A nanobody against a thymidylate kinase-like protein

The starting design was a nanobody of 114 residues, set against the C-terminal helix of a thymidylate kinase-like domain-containing protein from Bacteroidota. All complexes here were modeled, so both structures and binding outcomes are predictions rather than measurements. Numbering is sequential along each chain, with no antibody scheme.

Target: MKKIICITGLDGVGKSTLTDALAQQLPGAQPVNIWDLFESQAPCLPFKSKRDIDDFLCLLTPGSRLLFLAHALKYAVDTALQSDASILVMNAYFYKYFATEKALGAAADLITSLQKNFPRPDVVIQLTLPPSMAAKRKKTFSRYECGLSQKPDNEGFIAFQQKAQQAWEGFDKTGWHFLDARKMPKDLLGEALGIISQNIDIGL

Starting design: QVQLVESGGGLVQVGGSLRLSCVVSGSVEDLILMGWYRQAPGKRREMVADILESGKAYYAGSVKGRFTISRDNAKKTSYLQMNNVKPEDTGVYYCRLFATKGYWGQGTQVTVSS

Computed backbone of the complex, before any changes:
């Protein structure tokens, strides 16, 4: 049976870097990203860049955006579950997107219902970083990360991510692990590997 | 070329103690996580303990409180102090290194006798 590791947290905390590093270190591991659909040779969605995806999300109504994100997440997960990988490393997973959508006003009962369609991770690691520090790490800001702002900027990012932090409190975090993203990438990788080794069989 | 050499294995009586050592030699950068795994006859290889450069350690539940992992960063060496050993601790103990990639040692036999 496949093992599922989830690296999650607010925007800008370094999830992709840690996810990719873990996938390289763990035998039989594969990263899983919401937008994997667009990287297939025959994608269903006509997006060529992250900016295209951001623009599209900003055109959607709250209900349609939530369903679109759930669709993209479900495709990525279902496809990865059918792969030869023994370990899946989820980048952000539904936690980040559903917390963001709750902060944007999505219906809580719809979010709860959609979550039931996703496998529970064997290990969840949440990266923590104050939004002000996360903002300093970013070269550009998407509108989605800034609450669909017409003019995404540093202040808008900080304000919205602080709002999104409140939505994260709605998850049952029993058994979750927390890593301070102020640490150097090598130290974060080592701690994540130690947590994973202690909690799941990572193969030989 | 990177080599991991275990030492200190052998026969130990139930309730006794044993100390294993693993020396990393060769040109290797960033010894991120050093650790010990074990394999009993007919069983899968299982994690025993891991330790970061900072000294933060992780243990399997079956050994917590009895085994202690430590490392000497200057000597590129990890140590596993095994106290109050039990028959189920019998097996081949492998040094593990997470660096730029993963490395294994050749293993050292530990046999717990009554």
């Amino acid at each position: 049976m496949k093992k599922i590791i989830c690296i999650t947290g607010l925007d800008g905390v370094g999830k992709s870097t840690l996810t990719d590093a873990l996938a390289q270190q763990l035998p039989g591991a594969q990263p899983v990203n919401i937008w994997d659909l667009f990287e297939s040779q025959a994608p269903c969605l006509p997006f060529k860049s992250k900016r295209d995806i951001d623009d599209f999300l900003c055109l959607l109504t709250p209900g349609s955006r939530l369903l679109f994100l759930a669709h993209a997440l479900k495709y990525a997960v279902d496809t990865a579950l059918q792969s030869d990988a023994s370990i899946l490393v989820m980048n952000a997973y539904f936690y980040k997107y559903f917390a963001t959508e709750k902060a944007l006003g999505a219906a809580a009962d719809l979010i709860t219902s959609l979550q039931k369609n996703f496998p529970r991770p064997d290990v969840v690691i949440q990266l923590t970083l104050p939004p002000s520090m996360a903002a300093k790490r970013k070269k550009t800001f998407s509108r989605y990360e800034c609450g669909l702002s017409q003019k995404p900027d540093n202040e808008g990012f900080i304000a919205f991510q602080q709002k999104a932090q409140q939505a994260w409190e709605g998850f049952d975090k029993t058994g979750w692990h927390f890593l301070d993203a102020r640490k150097m990438p090598k130290d974060l990788l080592g701690e994540a590997l130690g947590i994973i080794s202690q909690n799941i069989d990572i193969g030989l | 070329q990177v080599q991991l050499v275990e030492s200190g294995g052998g026969l130990v009586q139930v309730g006794g103690s044993l100390r294993l050592s693993c020396v990393v030699s060769g040109s290797v950068e960033d010894l991120i996580l050093m650790g010990w795994y074990r394999q009993a006859p007919g069983k899968r290889r299982e994690m025993v303990a891991d330790i970061l450069e900072s000294g933060k350690a992780y243990y399997a539940g079956s050994v917590k409180g009895r085994f202690t992992i430590s490392r000497d960063n200057a000597k590129k060496t990890s140590y596993l102090q095994m106290n109050n050993v039990k028959p189920e601790d019998t097996g081949v103990y492998y040094c593990r290194l997470f660096a730029t990639k993963g490395y294994w040692g050749q293993g050292t036999q530990v046999t717990v006798s009554s």

The nanobody's CDR1 met the target's Lys186 and Leu193, while CDR2 followed the same helix from Lys186 to Gln198. CDR3 reached target Leu193 and Gln25, and framework residues met Ser197, Gln198 and the tail beyond. This design was the first baseline.

The first candidate changed the binder's Thr100 to Asp and Gly102 to Leu, both in CDR3 and both only grazing target Gln25. The pair was expected to help greatly and became the baseline. Asp100 remained peripheral, but Leu102 rested against target Pro27. Binder Phe98 gained contact with Gln25 and Ile202, and Leu33 with Gly194, while Trp104 left Leu204. The added hydrophobic packing probably mattered, though the mutations were not tested separately.

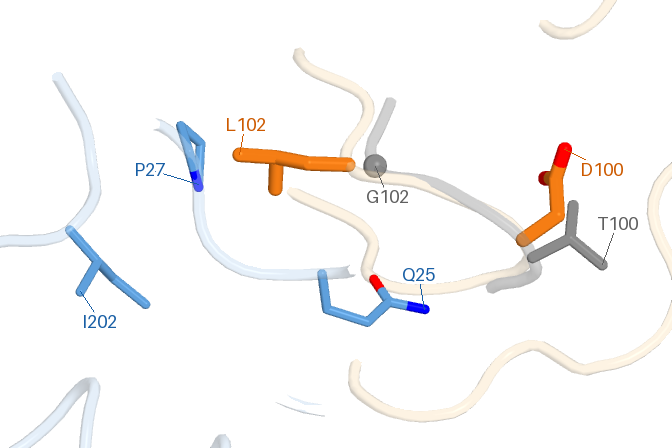
Gly102 to Leu and Thr100 to Asp near target Gln25, Pro27 and Ile202, with old side chains gray, new ones orange and target residues blue. Here and below, any dashes link polar atoms that lie close in one sampled model; the text counts only contacts that most of the models share.

Next came Asp30 to Glu in CDR1 and Tyr58 to Arg in CDR2. Asp30 had formed a salt bridge with target Lys186, and Tyr58 had lain across Gly194, Ile195 and Gln198. This combination was expected to hurt badly. Glu30 touched Lys186 without the bridge. Arg58 hydrogen-bonded to Gln198 and the Gly194 backbone but left Ile195, and binder Met47 lost Ser197 and Gln198. The new polar bonds may have been poor compensation for an aromatic ring covering the helix.

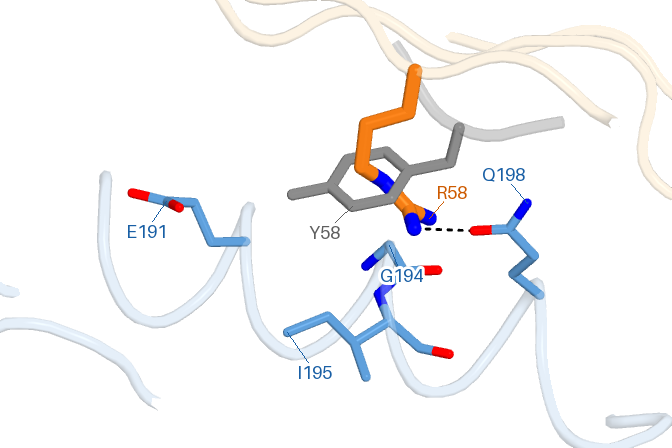
Tyr58 to Arg, with target Glu191, Gly194, Ile195 and Gln198.

Ala99 to Pro altered a CDR3 residue whose backbone hydrogen-bonded to target Gln25. It was expected to hurt severely. No reliable pose emerged, but proline lacks an amide hydrogen and restricts the backbone, and either feature could have disturbed that bond or the loop.

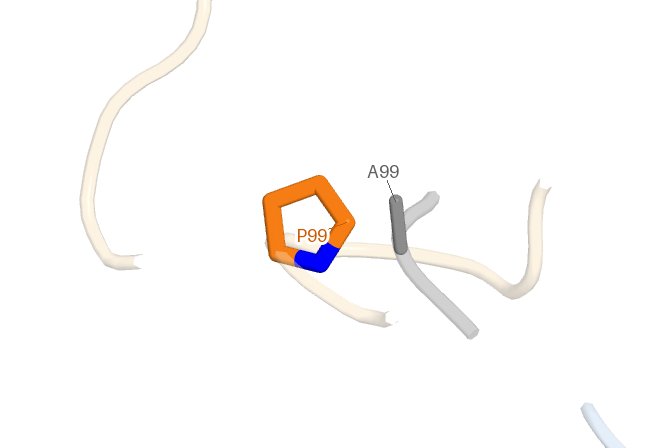
Ala99 to Pro, with no target residue near enough to draw.

Another candidate paired Asp30 to Ala, at the Lys186 salt bridge, with Leu52 to Trp, where CDR2 rested on target Gly190 and Glu191. Together they were expected to hurt a great deal, and the binder's placement became uncertain. A glycine lets a partner approach a helix closely, so tryptophan may have lacked room, although the lost charge could also have contributed.

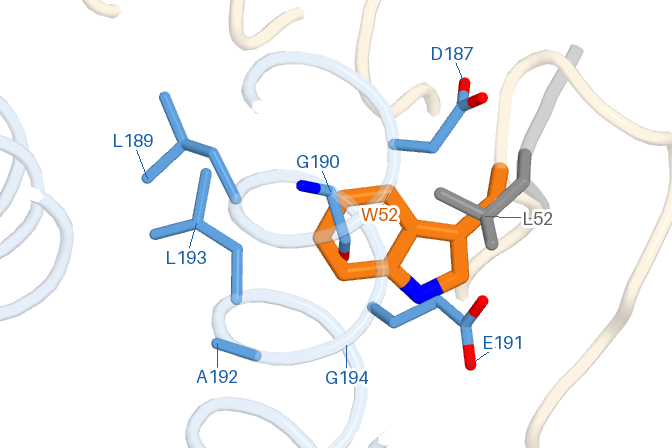
Leu52 to Trp, overlaid on the baseline pose, with target Asp187 and Leu189 through Gly194.

Ile32 to Phe and Leu52 to Tyr put rings in place of side chains touching target Lys186 and the Gly190–Glu191 patch, respectively. The expectation was that they would hurt heavily. Without a dependable pose, crowding against the helix was only a plausible explanation, and either ring could have been responsible.

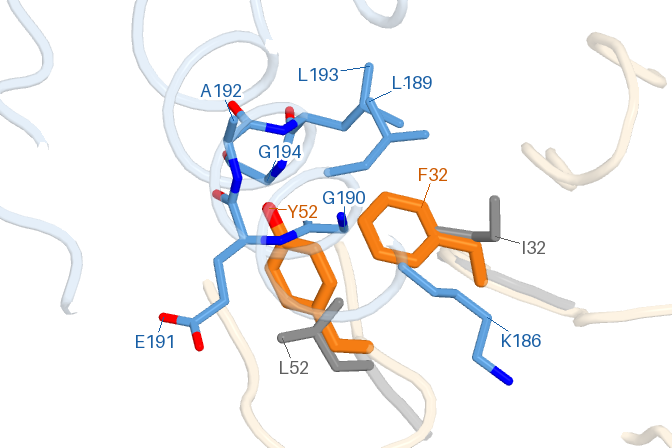
Ile32 to Phe and Leu52 to Tyr, overlaid on the baseline pose, with target Lys186 and Leu189 through Gly194.

Asp30 to Tyr, made alone, replaced the acid paired with target Lys186. It was expected to make little difference, and the baseline stayed. Tyr30 lay against the lysine with no salt bridge. The bridge thus seemed dispensable, which pointed toward positions 58 and 52 in the earlier pairs involving Asp30.

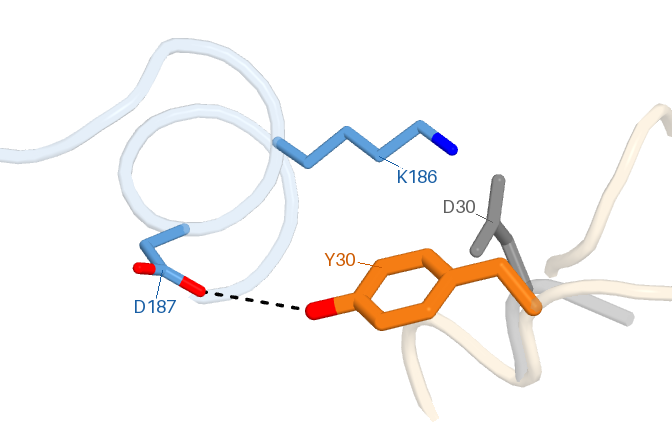
Asp30 to Tyr, with target Lys186 and Asp187.

In CDR1, Leu33 to Trp enlarged a side chain seated on target Leu193 and Gly194. This was expected to hurt sharply. The model gave no trustworthy arrangement, and the indole was probably too large for a spot so near the helix backbone.

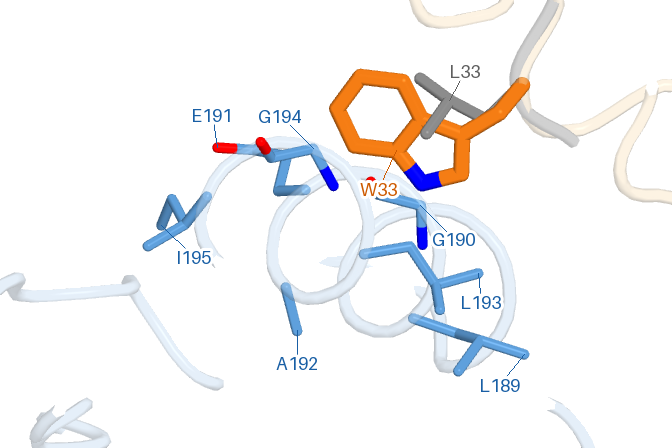
Leu33 to Trp, overlaid on the baseline pose, with target Leu189 through Ile195.

Lys101 to Arg was then combined with Leu102 to Gly. Lys101 had only brushed target Gln25, while Leu102 had covered Pro27. The candidate was expected to hurt substantially. Both new residues merely skimmed Gln25. Binder Phe98 lost Ile202 and Leu33 lost Gly194, while several original framework contacts returned. This partial return to the starting interface suggested that Leu102 had supported the earlier gain, though Arg101 was not excluded as a cause.

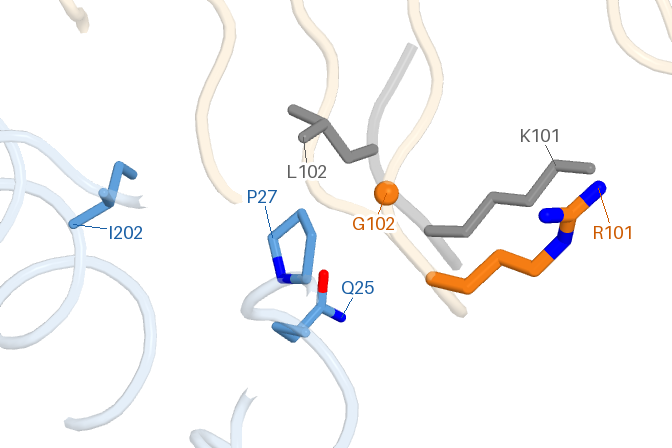
Leu102 to Gly and Lys101 to Arg, with target Gln25, Pro27 and Ile202.

Asp30 to Trp and Tyr58 to Thr revisited the Lys186 salt bridge and the ring spanning target Gly194, Ile195 and Gln198. They were expected to hurt considerably. Trp30 still leaned on Lys186, but Thr58 scarcely reached Gln198, and binder Tyr59 lost its backbone hydrogen bond to that residue. Since position 30 had tolerated an aromatic side chain, losing Tyr58 was the likelier cause.

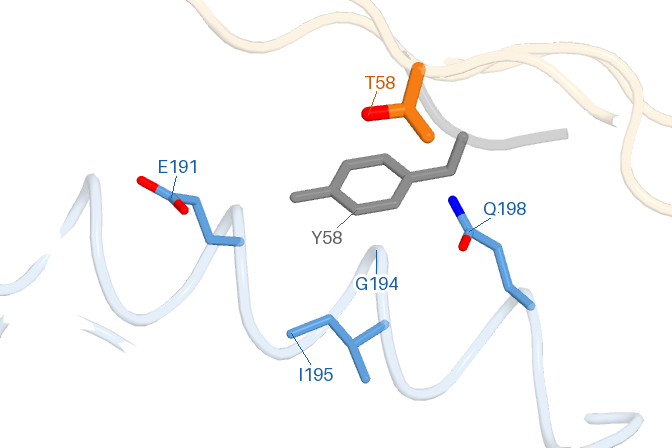
Tyr58 to Thr, with target Glu191, Gly194, Ile195 and Gln198.

Leu33 to Pro changed the binder's contact with Leu193 and Gly194 in another way. It was expected to hurt by a wide margin, and no convincing pose was found. Proline may have fallen short of the helix or distorted CDR1.

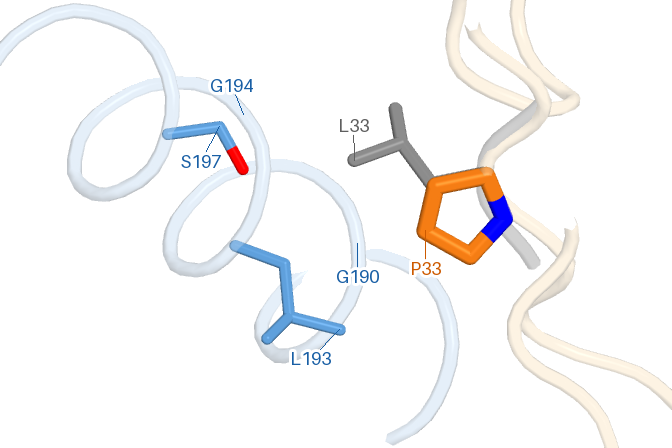
Leu33 to Pro, overlaid on the baseline pose, with target Gly190, Leu193, Gly194 and Ser197.

Asp100 to Glu lengthened an acid at the fringe of target Gln25. This was expected neither to help nor to hurt appreciably, and it was not kept. Glu100 was just as marginal, consistent with a side chain doing little at the interface.

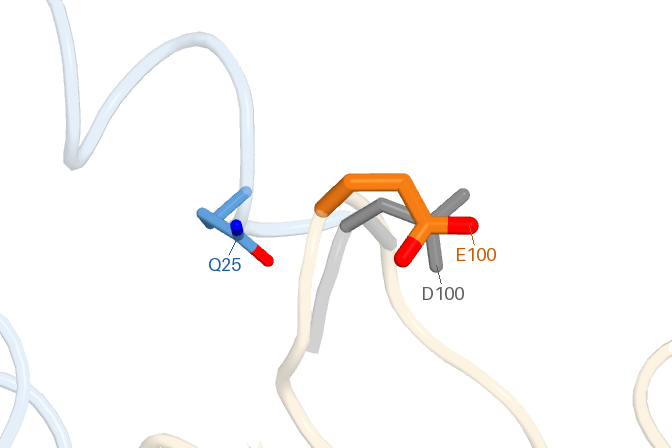
Asp100 to Glu, with target Gln25.

In CDR2, Asp50 to Ser shortened a residue that made only faint contact with target Ser197. The mutation was expected to hurt markedly. Ser50 grazed Gly194 instead, and binder Arg45 regained Leu204. These contacts did not explain the result.

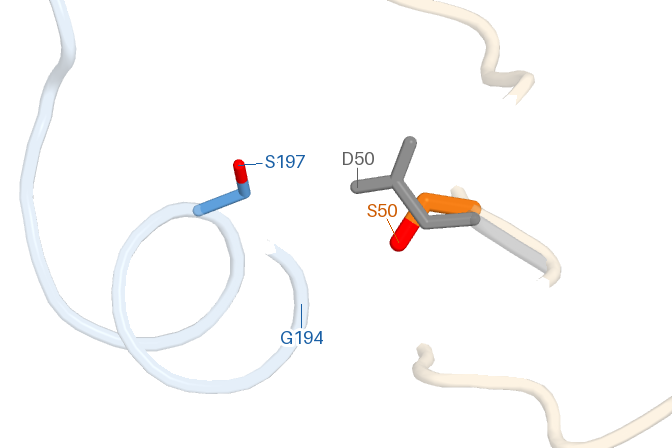
Asp50 to Ser, with target Gly194 and Ser197.

Leu33 to Val came with Lys101 to Leu, altering the contact with target Leu193 and Gly194 and a light touch on Gln25. This pair was expected to hurt greatly and yielded no settled pose. Alongside the tryptophan and proline results, it suggested that position 33 needed leucine's reach and shape, though Leu101 may have played a part.

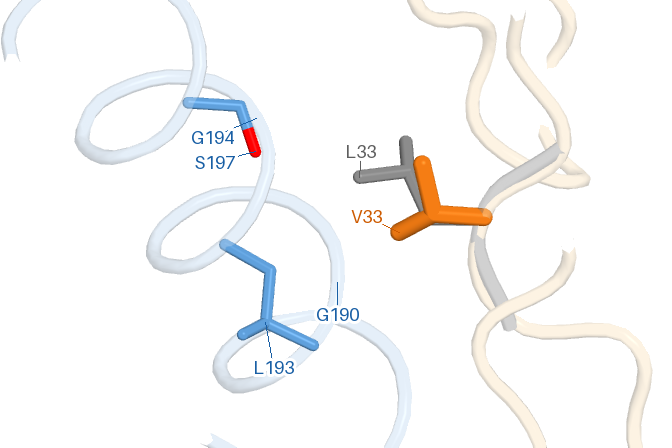
Leu33 to Val, overlaid on the baseline pose, with target Gly190, Leu193, Gly194 and Ser197.

Leu52 to Tyr returned, now with Phe98 to Leu. Leu52 had sat on target Gly190 and Glu191, and Phe98 had spanned Gln25, Leu193 and Ile202. The two were expected to hurt badly, with the pose again unresolved. Extra bulk at 52, a smaller hydrophobic surface at 98, or both could have accounted for it.

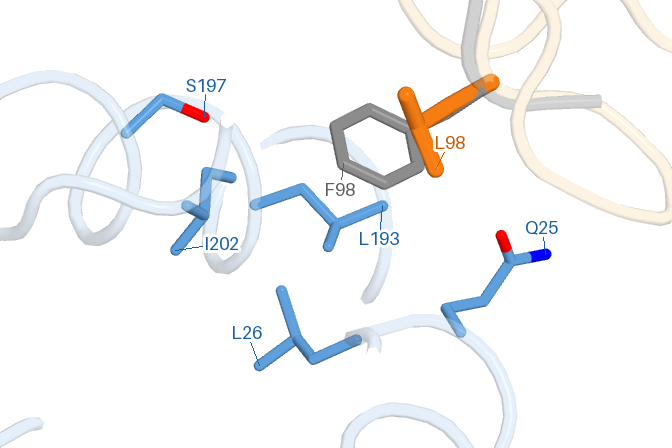
Phe98 to Leu, overlaid on the baseline pose, with target Gln25, Leu26, Leu193, Ser197 and Ile202.

Leu52 to Thr placed a smaller, polar side chain at the Gly190–Glu191 contact. It was expected to help, and it became the baseline. Thr52 kept both contacts, while binder Lys56 now lay against Glu191 and Tyr58 hydrogen-bonded to that residue's backbone. Less bulk probably let CDR2 settle closer, in keeping with the poor results of every candidate bearing a ring here.

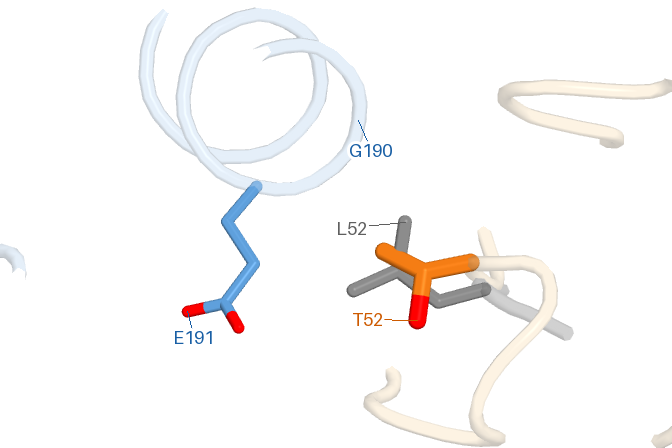
Leu52 to Thr, with target Gly190 and Glu191.

That candidate was the best overall, carrying Leu52 to Thr, Thr100 to Asp and Gly102 to Leu. Its interface was modeled with confidence, and it was predicted to bind far better than the start.

Final design: QVQLVESGGGLVQVGGSLRLSCVVSGSVEDLILMGWYRQAPGKRREMVADITESGKAYYAGSVKGRFTISRDNAKKTSYLQMNNVKPEDTGVYYCRLFADKLYWGQGTQVTVSS

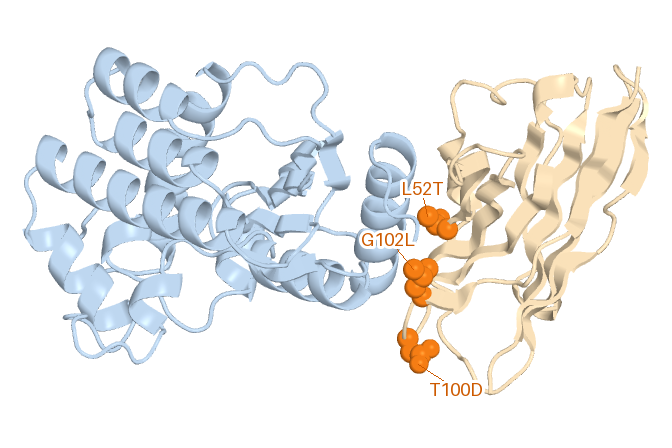
The whole final complex, with the target pale blue, the binder pale orange and the side chains that differ from the start as orange spheres.

For this target, the predictions favored a close fit along the C-terminal helix: binder Leu33 over Leu193 and Gly194, a compact threonine at 52 against Gly190 and Glu191, and Tyr58 across Glu191, Gly194, Ile195 and Gln198. In CDR3 they favored hydrophobic side chains, with Phe98 among target Gln25, Leu26, Leu193 and Ile202, and Leu102 on Pro27. The evidence for positions 58, 98 and 102 came only from paired mutations.

Binder Lys56 and Arg44 formed salt bridges with Glu191 and Asp201 but were never varied. Position 30 tolerated tyrosine, and position 100 either acid. The predictions argued against proline at 33 or 99, large rings at 33 and probably 52, and serine in place of Asp50, despite how little that residue touched the target.